User: The target is the bacterial transcriptional regulator MraZ: MASFKGKETFSLDNKGRVSLPAKMRKSIPELAENTFVVTRGLDKCIFAYPINEWEEKHKKSLEELNQYDAQNRQFLRRMLECSEDVTLDSQQRITLPKDLLDWAGIESKVTIVGILDHIEFWDPATYDEYMNSCDESFESIASKVMVKPENVSTKE

The starting design is an 85-residue minibinder: GREFTKEELREVFAEVEEEAVKKYNEKIARRIASNLLEWIIWTGYPEGAAKIYLHMGESAYSPIEYEVAEDIAERALERLRKLAS

Computed backbone of the complex, before any changes:
Amino acid sequence: MASFKGKETFSLDNKGRVSLPAKMRKSIPELAENTFVVTRGLDKCIFAYPINEWEEKHKKSLEELNQYDAQNRQFLRRMLECSEDVTLDSQQRITLPKDLLDWAGIESKVTIVGILDHIEFWDPATYDEYMNSCDESFESIASKVMVKPENVSTKE
Amino acid sequence: GREFTKEELREVFAEVEEEAVKKYNEKIARRIASNLLEWIIWTGYPEGAAKIYLHMGESAYSPIEYEVAEDIAERALERLRKLAS
């Protein structure tokens, strides 16, 4: 299973290609054969999933849509049209499709973030705005997740 | 399925967003409401878009963000179903 971590900012070349951070490349499942499914993110960014995990992760949702009617199948085809399979090249670079770059507002620089089961590609300024919109700091969130309840003060 | 105009979708999400900012962090609630609305407009199918959005959110969002997204989606779909009836 993939476990992508870390954050780095790189420049895109003139063909929309960027190298993945070395630690993220080491986390690519062998079954993915260096191939990712890239799609629109939940925010103005690009999500990239190893292709073997994309198929497994979405299988249940696809089966549920197919059980309803023909409109669900047409909707699914529309969603898949906005997804693309991208294989790393011989220099270990990923080519980000122009339509996704436009969606994310990515021009010459890209911030690459590992989120365990997928990789995200962001315009650096958009990413900074996204992180600033979070109410809790990373340190505050990590403290709540990692600290057992008995270590927390019960005052007030 | 009934088709909704962009105006109808925006009106529903304006109401849902207003409710969400009273219950959750304002910046998180407004961002997620805006993002989900844009996904629904993009796909043209509120039920399917919300399902895929939440499925992707299971790993992409923090637990707090996911709770907000789930609540916003539920509220929006309930209103849209009433408009379709």
């Amino acid at each position: 299973m993939a476990s992508f971590k870390g954050k780095e900012t790189f420049s895109l070349d003139n063909k929309g290609r960027v190298s993945l951070p070395a630690k993220m490349r080491k986390s690519i499942p062998e079954l993915a054969e260096n191939t990712f499914v890239v799609t629109r993110g939940l925010d103005k960014c690009i999500f990239a999933y190893p292709i073997n995990e994309w198929e497994e992760k979405h299988k249940k949702s696809l089966e549920e849509l197919n059980q309803y009617d023909a409109q669900n199948r047409q909707f699914l085809r529309r969603m898949l049209e906005c997804s693309e399979d991208v294989t790393l090249d011989s220099q270990q670079r990923i080519t980000l499709p122009k339509d996704l770059l436009d969606w994310a507002g990515i021009e010459s620089k890209v911030t690459i973030v590992g989120i365990l089961d997928h990789i995200e590609f962001w315009d650096p300024a958009t990413y900074d705005e996204y992180m600033n919109s979070c109410d809790e700091s990373f340190e505050s969130i990590a403290s709540k997740v990692m600290v057992k309840p008995e270590n927390v003060s019960t005052k007030e | 399925g009934r088709e909704f105009t962009k105006e109808e979708l925006r009106e529903v999400f304006a109401e849902v967003e207003e409710e969400a900012v009273k219950k959750y962090n304002e910046k998180i609630a407004r961002r997620i409401a805006s993002n989900l609305l844009e996904w629904i407009i993009w796909t043209g199918y509120p039920e399917g878009a919300a399902k895929i959005y939440l499925h992707m959110g299971e790993s992409a969002y923090s637990p707090i963000e996911y709770e907000v997204a789930e609540d916003i989606a539920e509220r929006a779909l309930e209103r849209l179903r009433k408009l379709a009836s």

How does it sit on the target?

Advisor: Its second and third helices form most of the interface. Binder Trp39, Trp42, Ile52 and Met56 cover a largely hydrophobic surface that includes target Leu42, Phe47, Phe75 and Met79, while binder Arg31 and Asn35 make polar contacts with target Asp43. All structures and binding changes here are computed predictions, not observations.

User: Binder Tyr45 hydrogen-bonds to target Asn72 and rests against Phe75, which binder Ala49 only grazes. What is the predicted net effect of Tyr45 to Gln with Ala49 to Trp?

Advisor: A net loss in predicted binding. This variant cannot be placed reliably on the target, so its contacts are unknown. Tryptophan may be too bulky for the alanine's space, but either mutation could be responsible.

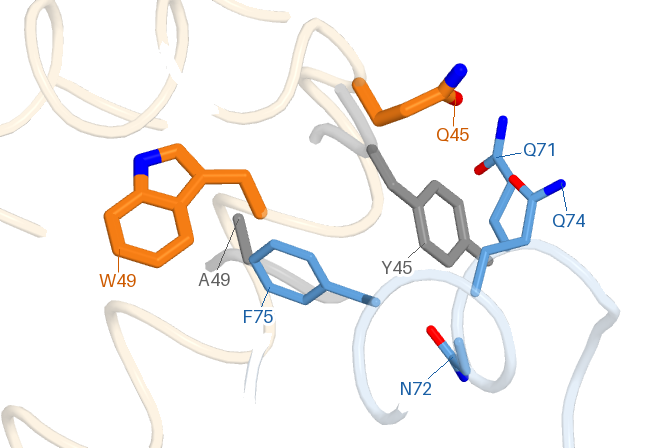
Tyr45 to Gln and Ala49 to Trp, with old side chains gray, new ones orange, and target Gln71, Asn72, Gln74 and Phe75 blue. Only one of the repeated predictions is pictured each time, with dashes for its possible hydrogen bonds; only those that persist from model to model count as bonds in the text.

User: Binder Lys27 lies against target Ser133, and binder Ile64 has no lasting contact. Could Lys27 to Glu with Ile64 to Gly boost predicted affinity?

Advisor: No, binding is expected to fall. Glu27 still meets Ser133, and Gly64 brushes target Ile141, so the contacts explain little. Glycine may loosen the fourth helix, or the charge reversal may be unfavorable.

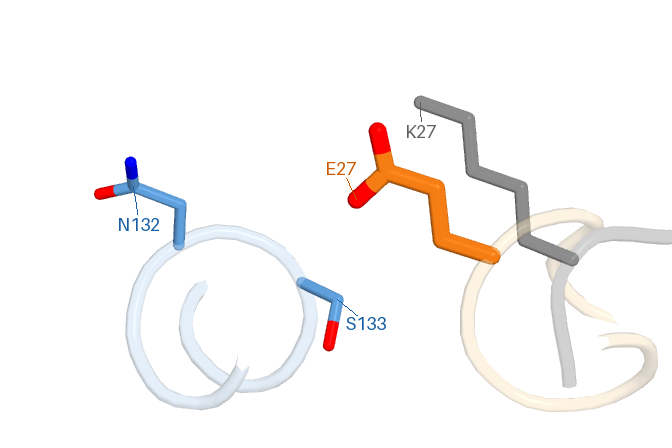
Lys27 to Glu beside target Asn132 and Ser133.

User: Binder Ile52 touches target Phe75. Is Ile52 to Phe, together with Ile64 to Leu, predicted to improve on the working design?

Advisor: Yes, it is a predicted improvement, and both mutations carry forward. Phe52 reaches target Leu62 and Met79 as well as Phe75, while Leu64 has no consistent partner. The larger ring plausibly fills this hydrophobic hollow better, though the mutations are not separated here. The gain comes despite a lost salt bridge between binder Lys51 and target Glu64.

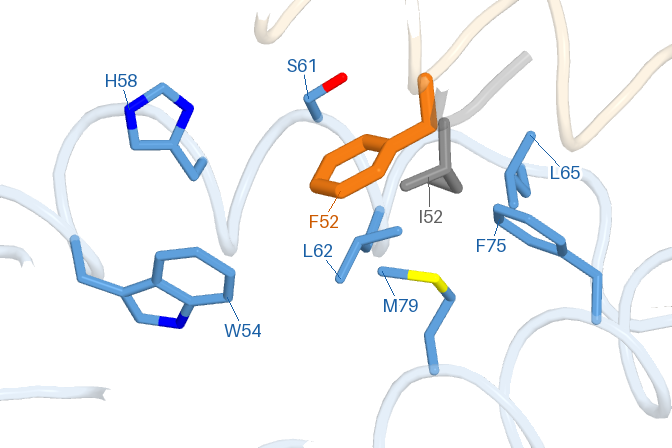
Ile52 to Phe among target Leu62, Phe75 and Met79.

User: Binder Gly48 skims target Phe75, and binder His55 lies against target Lys57, His58 and Ser61, hydrogen-bonding to His58. Would Gly48 to Ala with His55 to Ser be worth keeping?

Advisor: Yes, modelled binding improves, and both join the working design. Ala48 nestles against target Leu65 and Phe75, while Ser55 hardly reaches the histidine's former partners. Alanine may add nonpolar contact and steady the helix, and serine may leave room for binder Phe52, which now meets target His58. Their separate contributions are unknown.

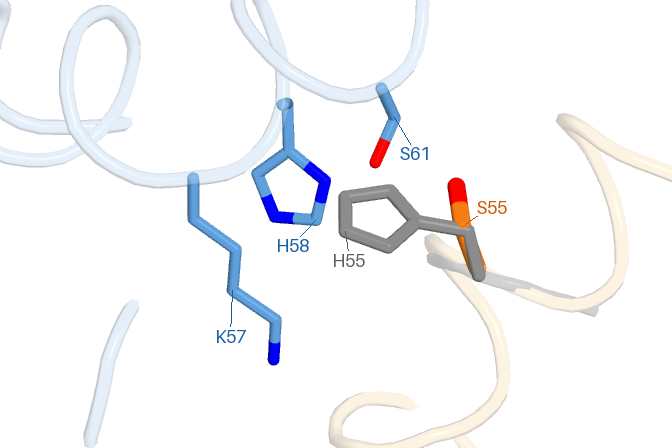
His55 to Ser facing target Lys57, His58 and Ser61.

User: Binder Tyr45, in a loop, now leans on target Gln71, Gln74 and Phe75. True or false: with Tyr45 to Asn, predicted binding falls below that of the working design.

Advisor: False; it is predicted to bind better, and Asn45 is kept. It hydrogen-bonds to target Asn72 and the backbone of Gln71 while still touching Phe75. The backbone of binder Arg2 also gains a hydrogen bond to Gln71. A short amide seems to suit this polar rim better than a large ring.

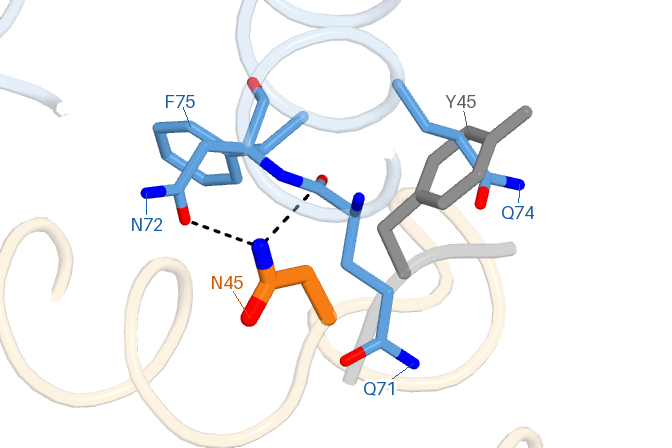
Tyr45 to Asn near target Gln71, Asn72, Gln74 and Phe75.

User: Binder Glu58 forms a salt bridge with target Lys57, and binder Ser59 hydrogen-bonds to target Asp117. Does Glu58 to Asp with Ser59 to Glu hurt predicted binding?

Advisor: Yes, predicted binding drops sharply. The shorter Asp58 scarcely reaches Lys57, and Glu59 puts a negative charge against Asp117. Losing an attraction while adding a repulsion probably explains the size of the drop.

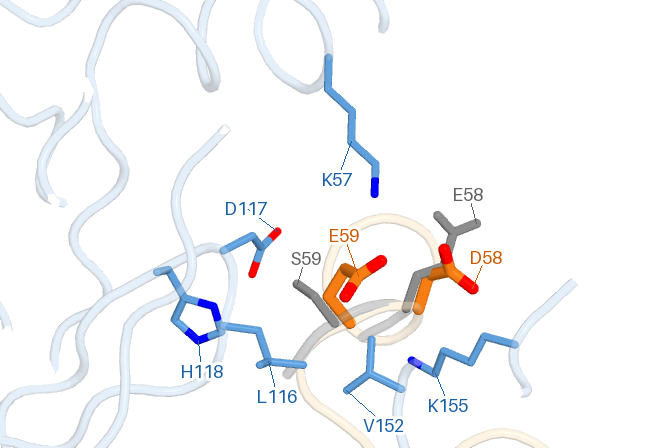
Glu58 to Asp and Ser59 to Glu near target Lys57 and Asp117.

User: Binder Asn25 grazes target Glu136 and Lys144, while binder Trp42 spans target Arg40, Arg78, Met79 and Cys82. What is the net effect of Asn25 to Ser with Trp42 to Phe?

Advisor: A net loss in computed binding. Ser25 touches target Ser137, and Phe42 keeps the tryptophan's partners except Met79. The smaller ring may cover this patch less fully, although the serine could also contribute.

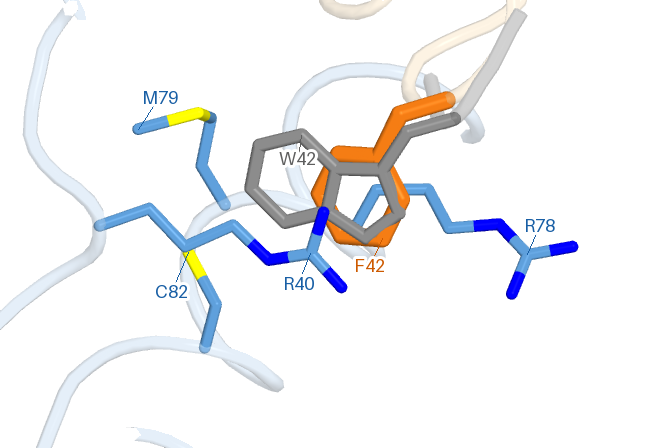
Trp42 to Phe among target Arg40, Arg78, Met79 and Cys82.

User: Binder Arg31 makes a salt bridge with target Asp43, rests on Tyr130 and hydrogen-bonds to Ser133. Binder Glu78 has no stable target contact. Could Arg31 to Pro with Glu78 to Gln raise predicted affinity?

Advisor: No, binding is expected to weaken. Neither new residue holds a contact with the target, so all the arginine's interactions disappear. Proline also lacks the backbone hydrogen that helices rely on and may distort the second helix.

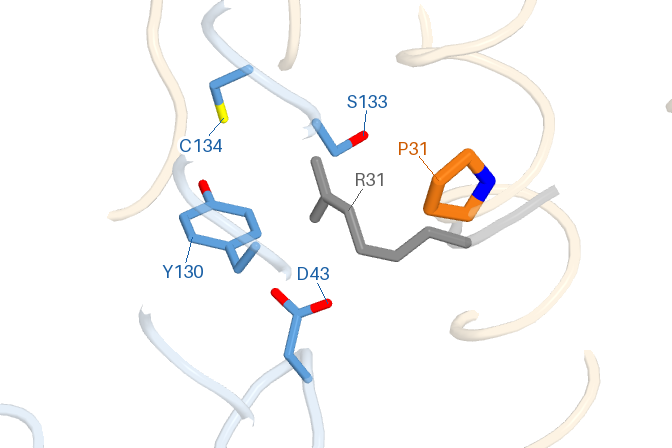
Arg31 to Pro opposite target Asp43, Tyr130 and Ser133.

User: Binder Arg2 bonds to target Gln71 through its backbone, and binder Trp42 covers the patch by target Arg40. Is Arg2 to Lys with Trp42 to Arg a predicted improvement?

Advisor: No, the prediction is a step backward. Lys2 preserves the backbone bond. Arg42 touches target Trp103 but gives up the tryptophan's packing and sits near the positive target residues Arg40 and Lys44, which probably repel it.

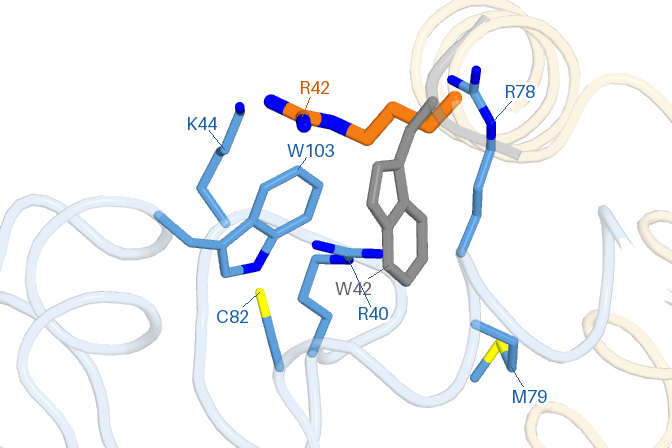
Trp42 to Arg near target Arg40, Lys44 and Trp103.

User: Binder Asn45 bonds to target Gln71 and Asn72, and binder Phe52 sits among target Trp54, His58, Leu62, Phe75 and Met79. Would the reversions Asn45 to Tyr and Phe52 to Ile be worth keeping?

Advisor: No, modelled binding declines steeply. Tyr45 still contacts the rim but lacks the hydrogen bonds, and Ile52 trades Trp54 and His58 for target Ser61 and Leu65. This agrees with the earlier gain from Asn45 and suggests, without isolating it, that the Phe52 ring matters too.

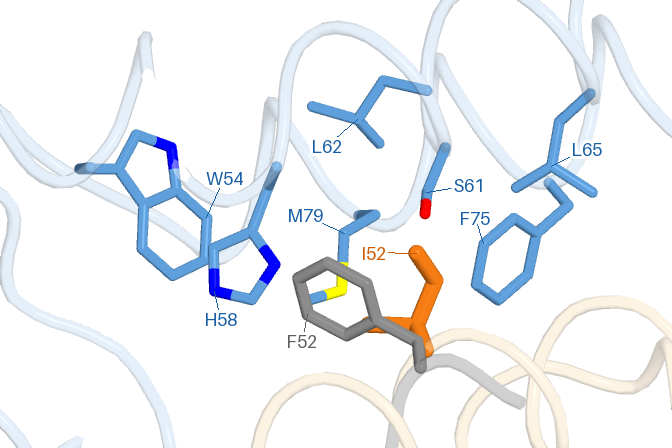
Phe52 to Ile among target Trp54, His58, Leu62, Phe75 and Met79.

User: Binder Asn35 touches target Leu42 and hydrogen-bonds to Asp43, and binder Arg2 has its backbone bond to target Gln71. True or false: Arg2 to Lys with Asn35 to Lys weakens predicted binding.

Advisor: True, it is predicted to bind far less well. Lys2 again keeps its bond, but Lys35 only skims target Leu42, Asp43 and Lys44, and binder Trp39 loses its hydrogen bond to the backbone of target Gly41. Lysine may be too long for position 35, even with an opposite charge nearby.

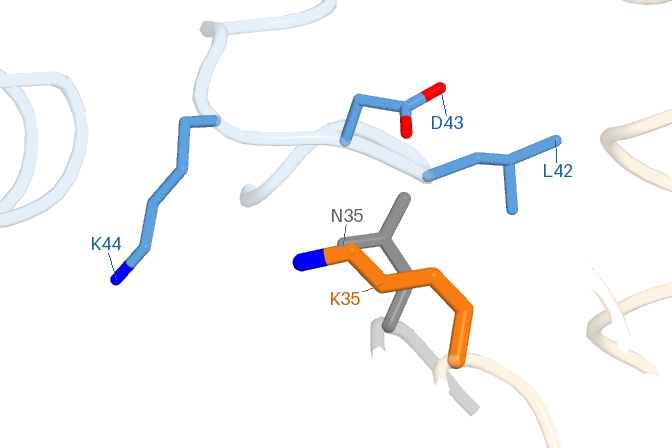
Asn35 to Lys beside target Leu42, Asp43 and Lys44.

User: Binder Glu78 has no regular partner on the target. Does Glu78 to Gln alone hurt predicted binding?

Advisor: No, predicted binding is essentially unchanged, and the working design keeps Glu78. Gln78 finds no lasting partner either. This points to Arg31 to Pro as the cause of the loss when the two are combined.

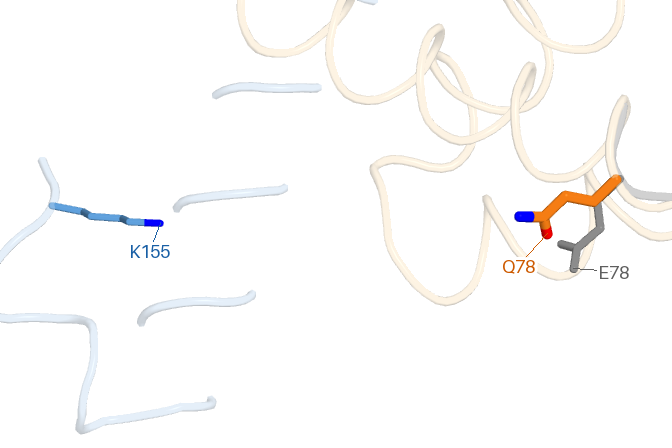
Glu78 to Gln, shown with target Lys155.

User: Binder Trp42 lies across target Arg40, Arg78, Met79 and Cys82, and binder Leu64 now rests on target Ile141. What is the net effect of Trp42 to Met with Leu64 to Glu?

Advisor: A net loss in predicted binding. Met42 retains only the Arg40 contact and a backbone hydrogen bond to Arg78. Glu64 exchanges Ile141 for a hydrogen bond to target Ser137. Both give up nonpolar packing, so either could account for the loss.

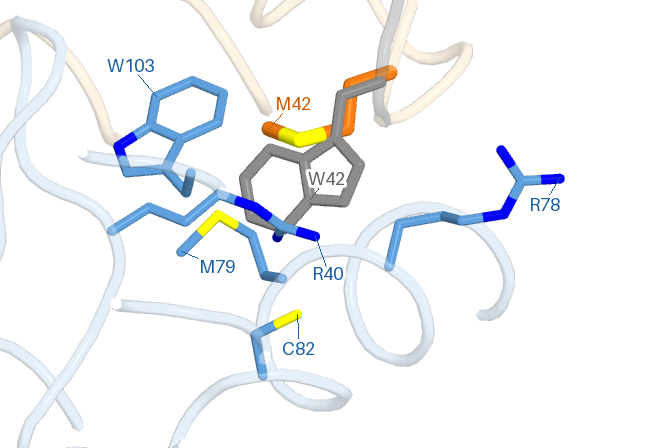
Trp42 to Met among target Arg40, Arg78, Met79 and Cys82.

User: Binder Asn25 only brushes the target, and binder Ala48 sits against target Phe75. Could Asn25 to His with Ala48 to Val boost predicted affinity?

Advisor: No, binding is expected to stay level, so neither is adopted. His25 hydrogen-bonds to target Ser137, and Val48 meets target Leu65 and Phe75. Binder Arg31 loses its bond to target Ser133, which may offset these additions.

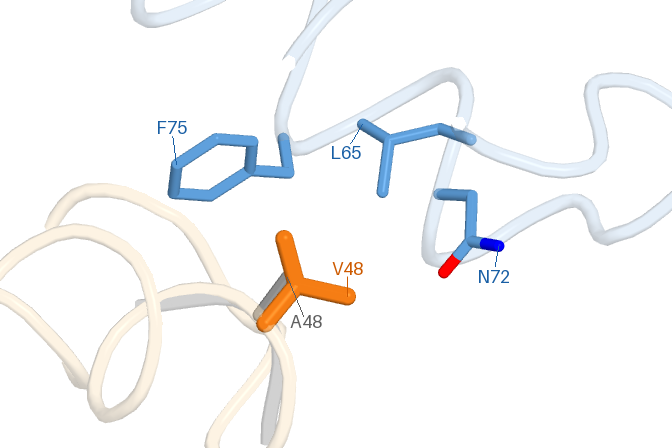
Ala48 to Val near target Leu65, Asn72 and Phe75.

User: Binder Trp39 contacts target Arg40 and Met79 and bonds to the Gly41 backbone, while binder Ala60 touches target Phe47. Is Trp39 to Phe with Ala60 to Ser predicted to be better?

Advisor: No, it is a predicted step backward. Phe39 meets target Phe75 and Met79 but has no ring nitrogen to donate the hydrogen bond. Ser60 stays on Phe47, bringing a hydroxyl to a nonpolar spot. Either change could be costly.

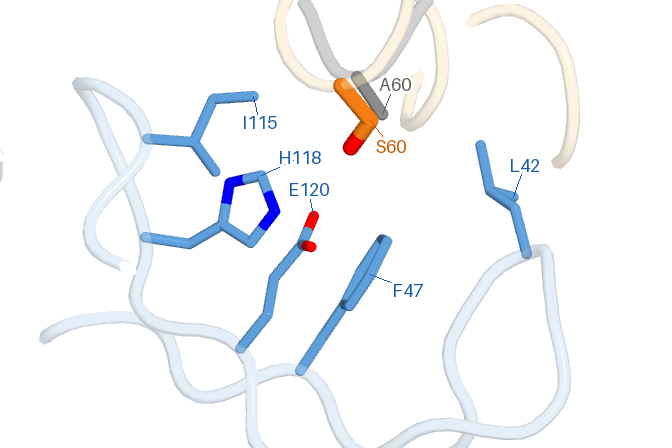
Ala60 to Ser near target Leu42, Phe47 and Ile115.

User: Binder Ser55 makes only glancing contact with target Lys57 and His58. Would Ser55 to Asp be worth keeping?

Advisor: Not especially; computed binding barely changes, and Ser55 stays. Asp55 hydrogen-bonds to target His58 and Ser61, but these bonds may only repay the cost of stripping water from its charge.

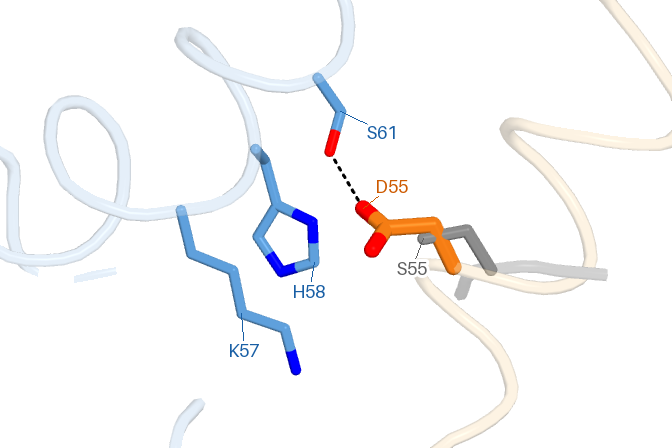
Ser55 to Asp facing target Lys57, His58 and Ser61.

User: Binder Trp42 still covers target Arg40, Arg78, Met79 and Cys82. True or false: Trp42 to Ala alone lowers predicted binding.

Advisor: True, it is predicted to bind less well. Ala42 reaches only Arg40. This variant isolates the tryptophan's value, and the losses in variants carrying Phe, Arg or Met here fit the idea that the patch needs a broad ring.

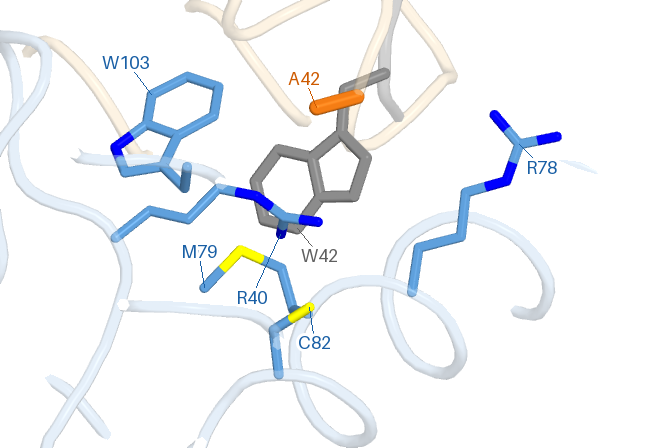
Trp42 to Ala among target Arg40, Arg78, Met79 and Cys82.

User: Which design comes out best overall?

Advisor: The one carrying Tyr45 to Asn, Gly48 to Ala, Ile52 to Phe, His55 to Ser and Ile64 to Leu. It is predicted to bind far better than the start, with a confidently modelled interface.

Its sequence is: GREFTKEELREVFAEVEEEAVKKYNEKIARRIASNLLEWIIWTGNPEAAAKFYLSMGESAYSPLEYEVAEDIAERALERLRKLAS

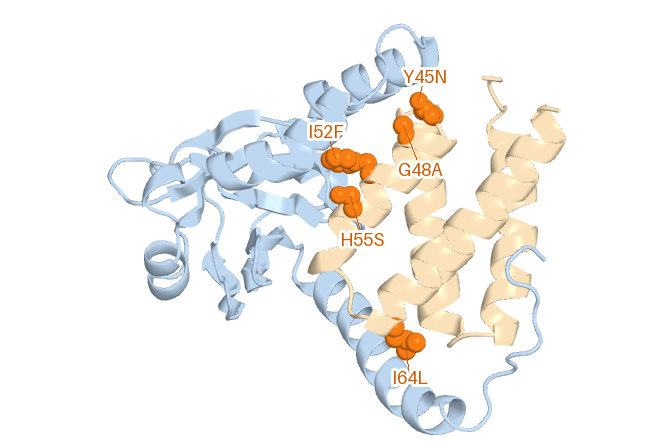
The final complex, with the target pale blue, the binder pale orange and side chains that differ from the start as orange spheres.

User: What does this target want from a binder?

Advisor: The predictions favor an aromatic core around target Phe75 and Met79. Binder Trp42 has the most direct support, while the evidence for Trp39 and Phe52 comes from paired mutations. Small or medium nonpolar side chains appear to suit binder positions 48, 60 and 64.

Around that core, they favor polar groups of matching length and charge: binder Asn45 for target Gln71 and Asn72, binder Arg31 and probably Asn35 for target Asp43, and probably binder Glu58 and Ser59 for target Lys57 and Asp117.

They disfavor variants that shrink the core aromatics, put like charges near target Arg40 or Asp117, or introduce proline or glycine into the helices. Extra hydrogen bonds at the edge, as at binder position 55, need not improve predicted binding.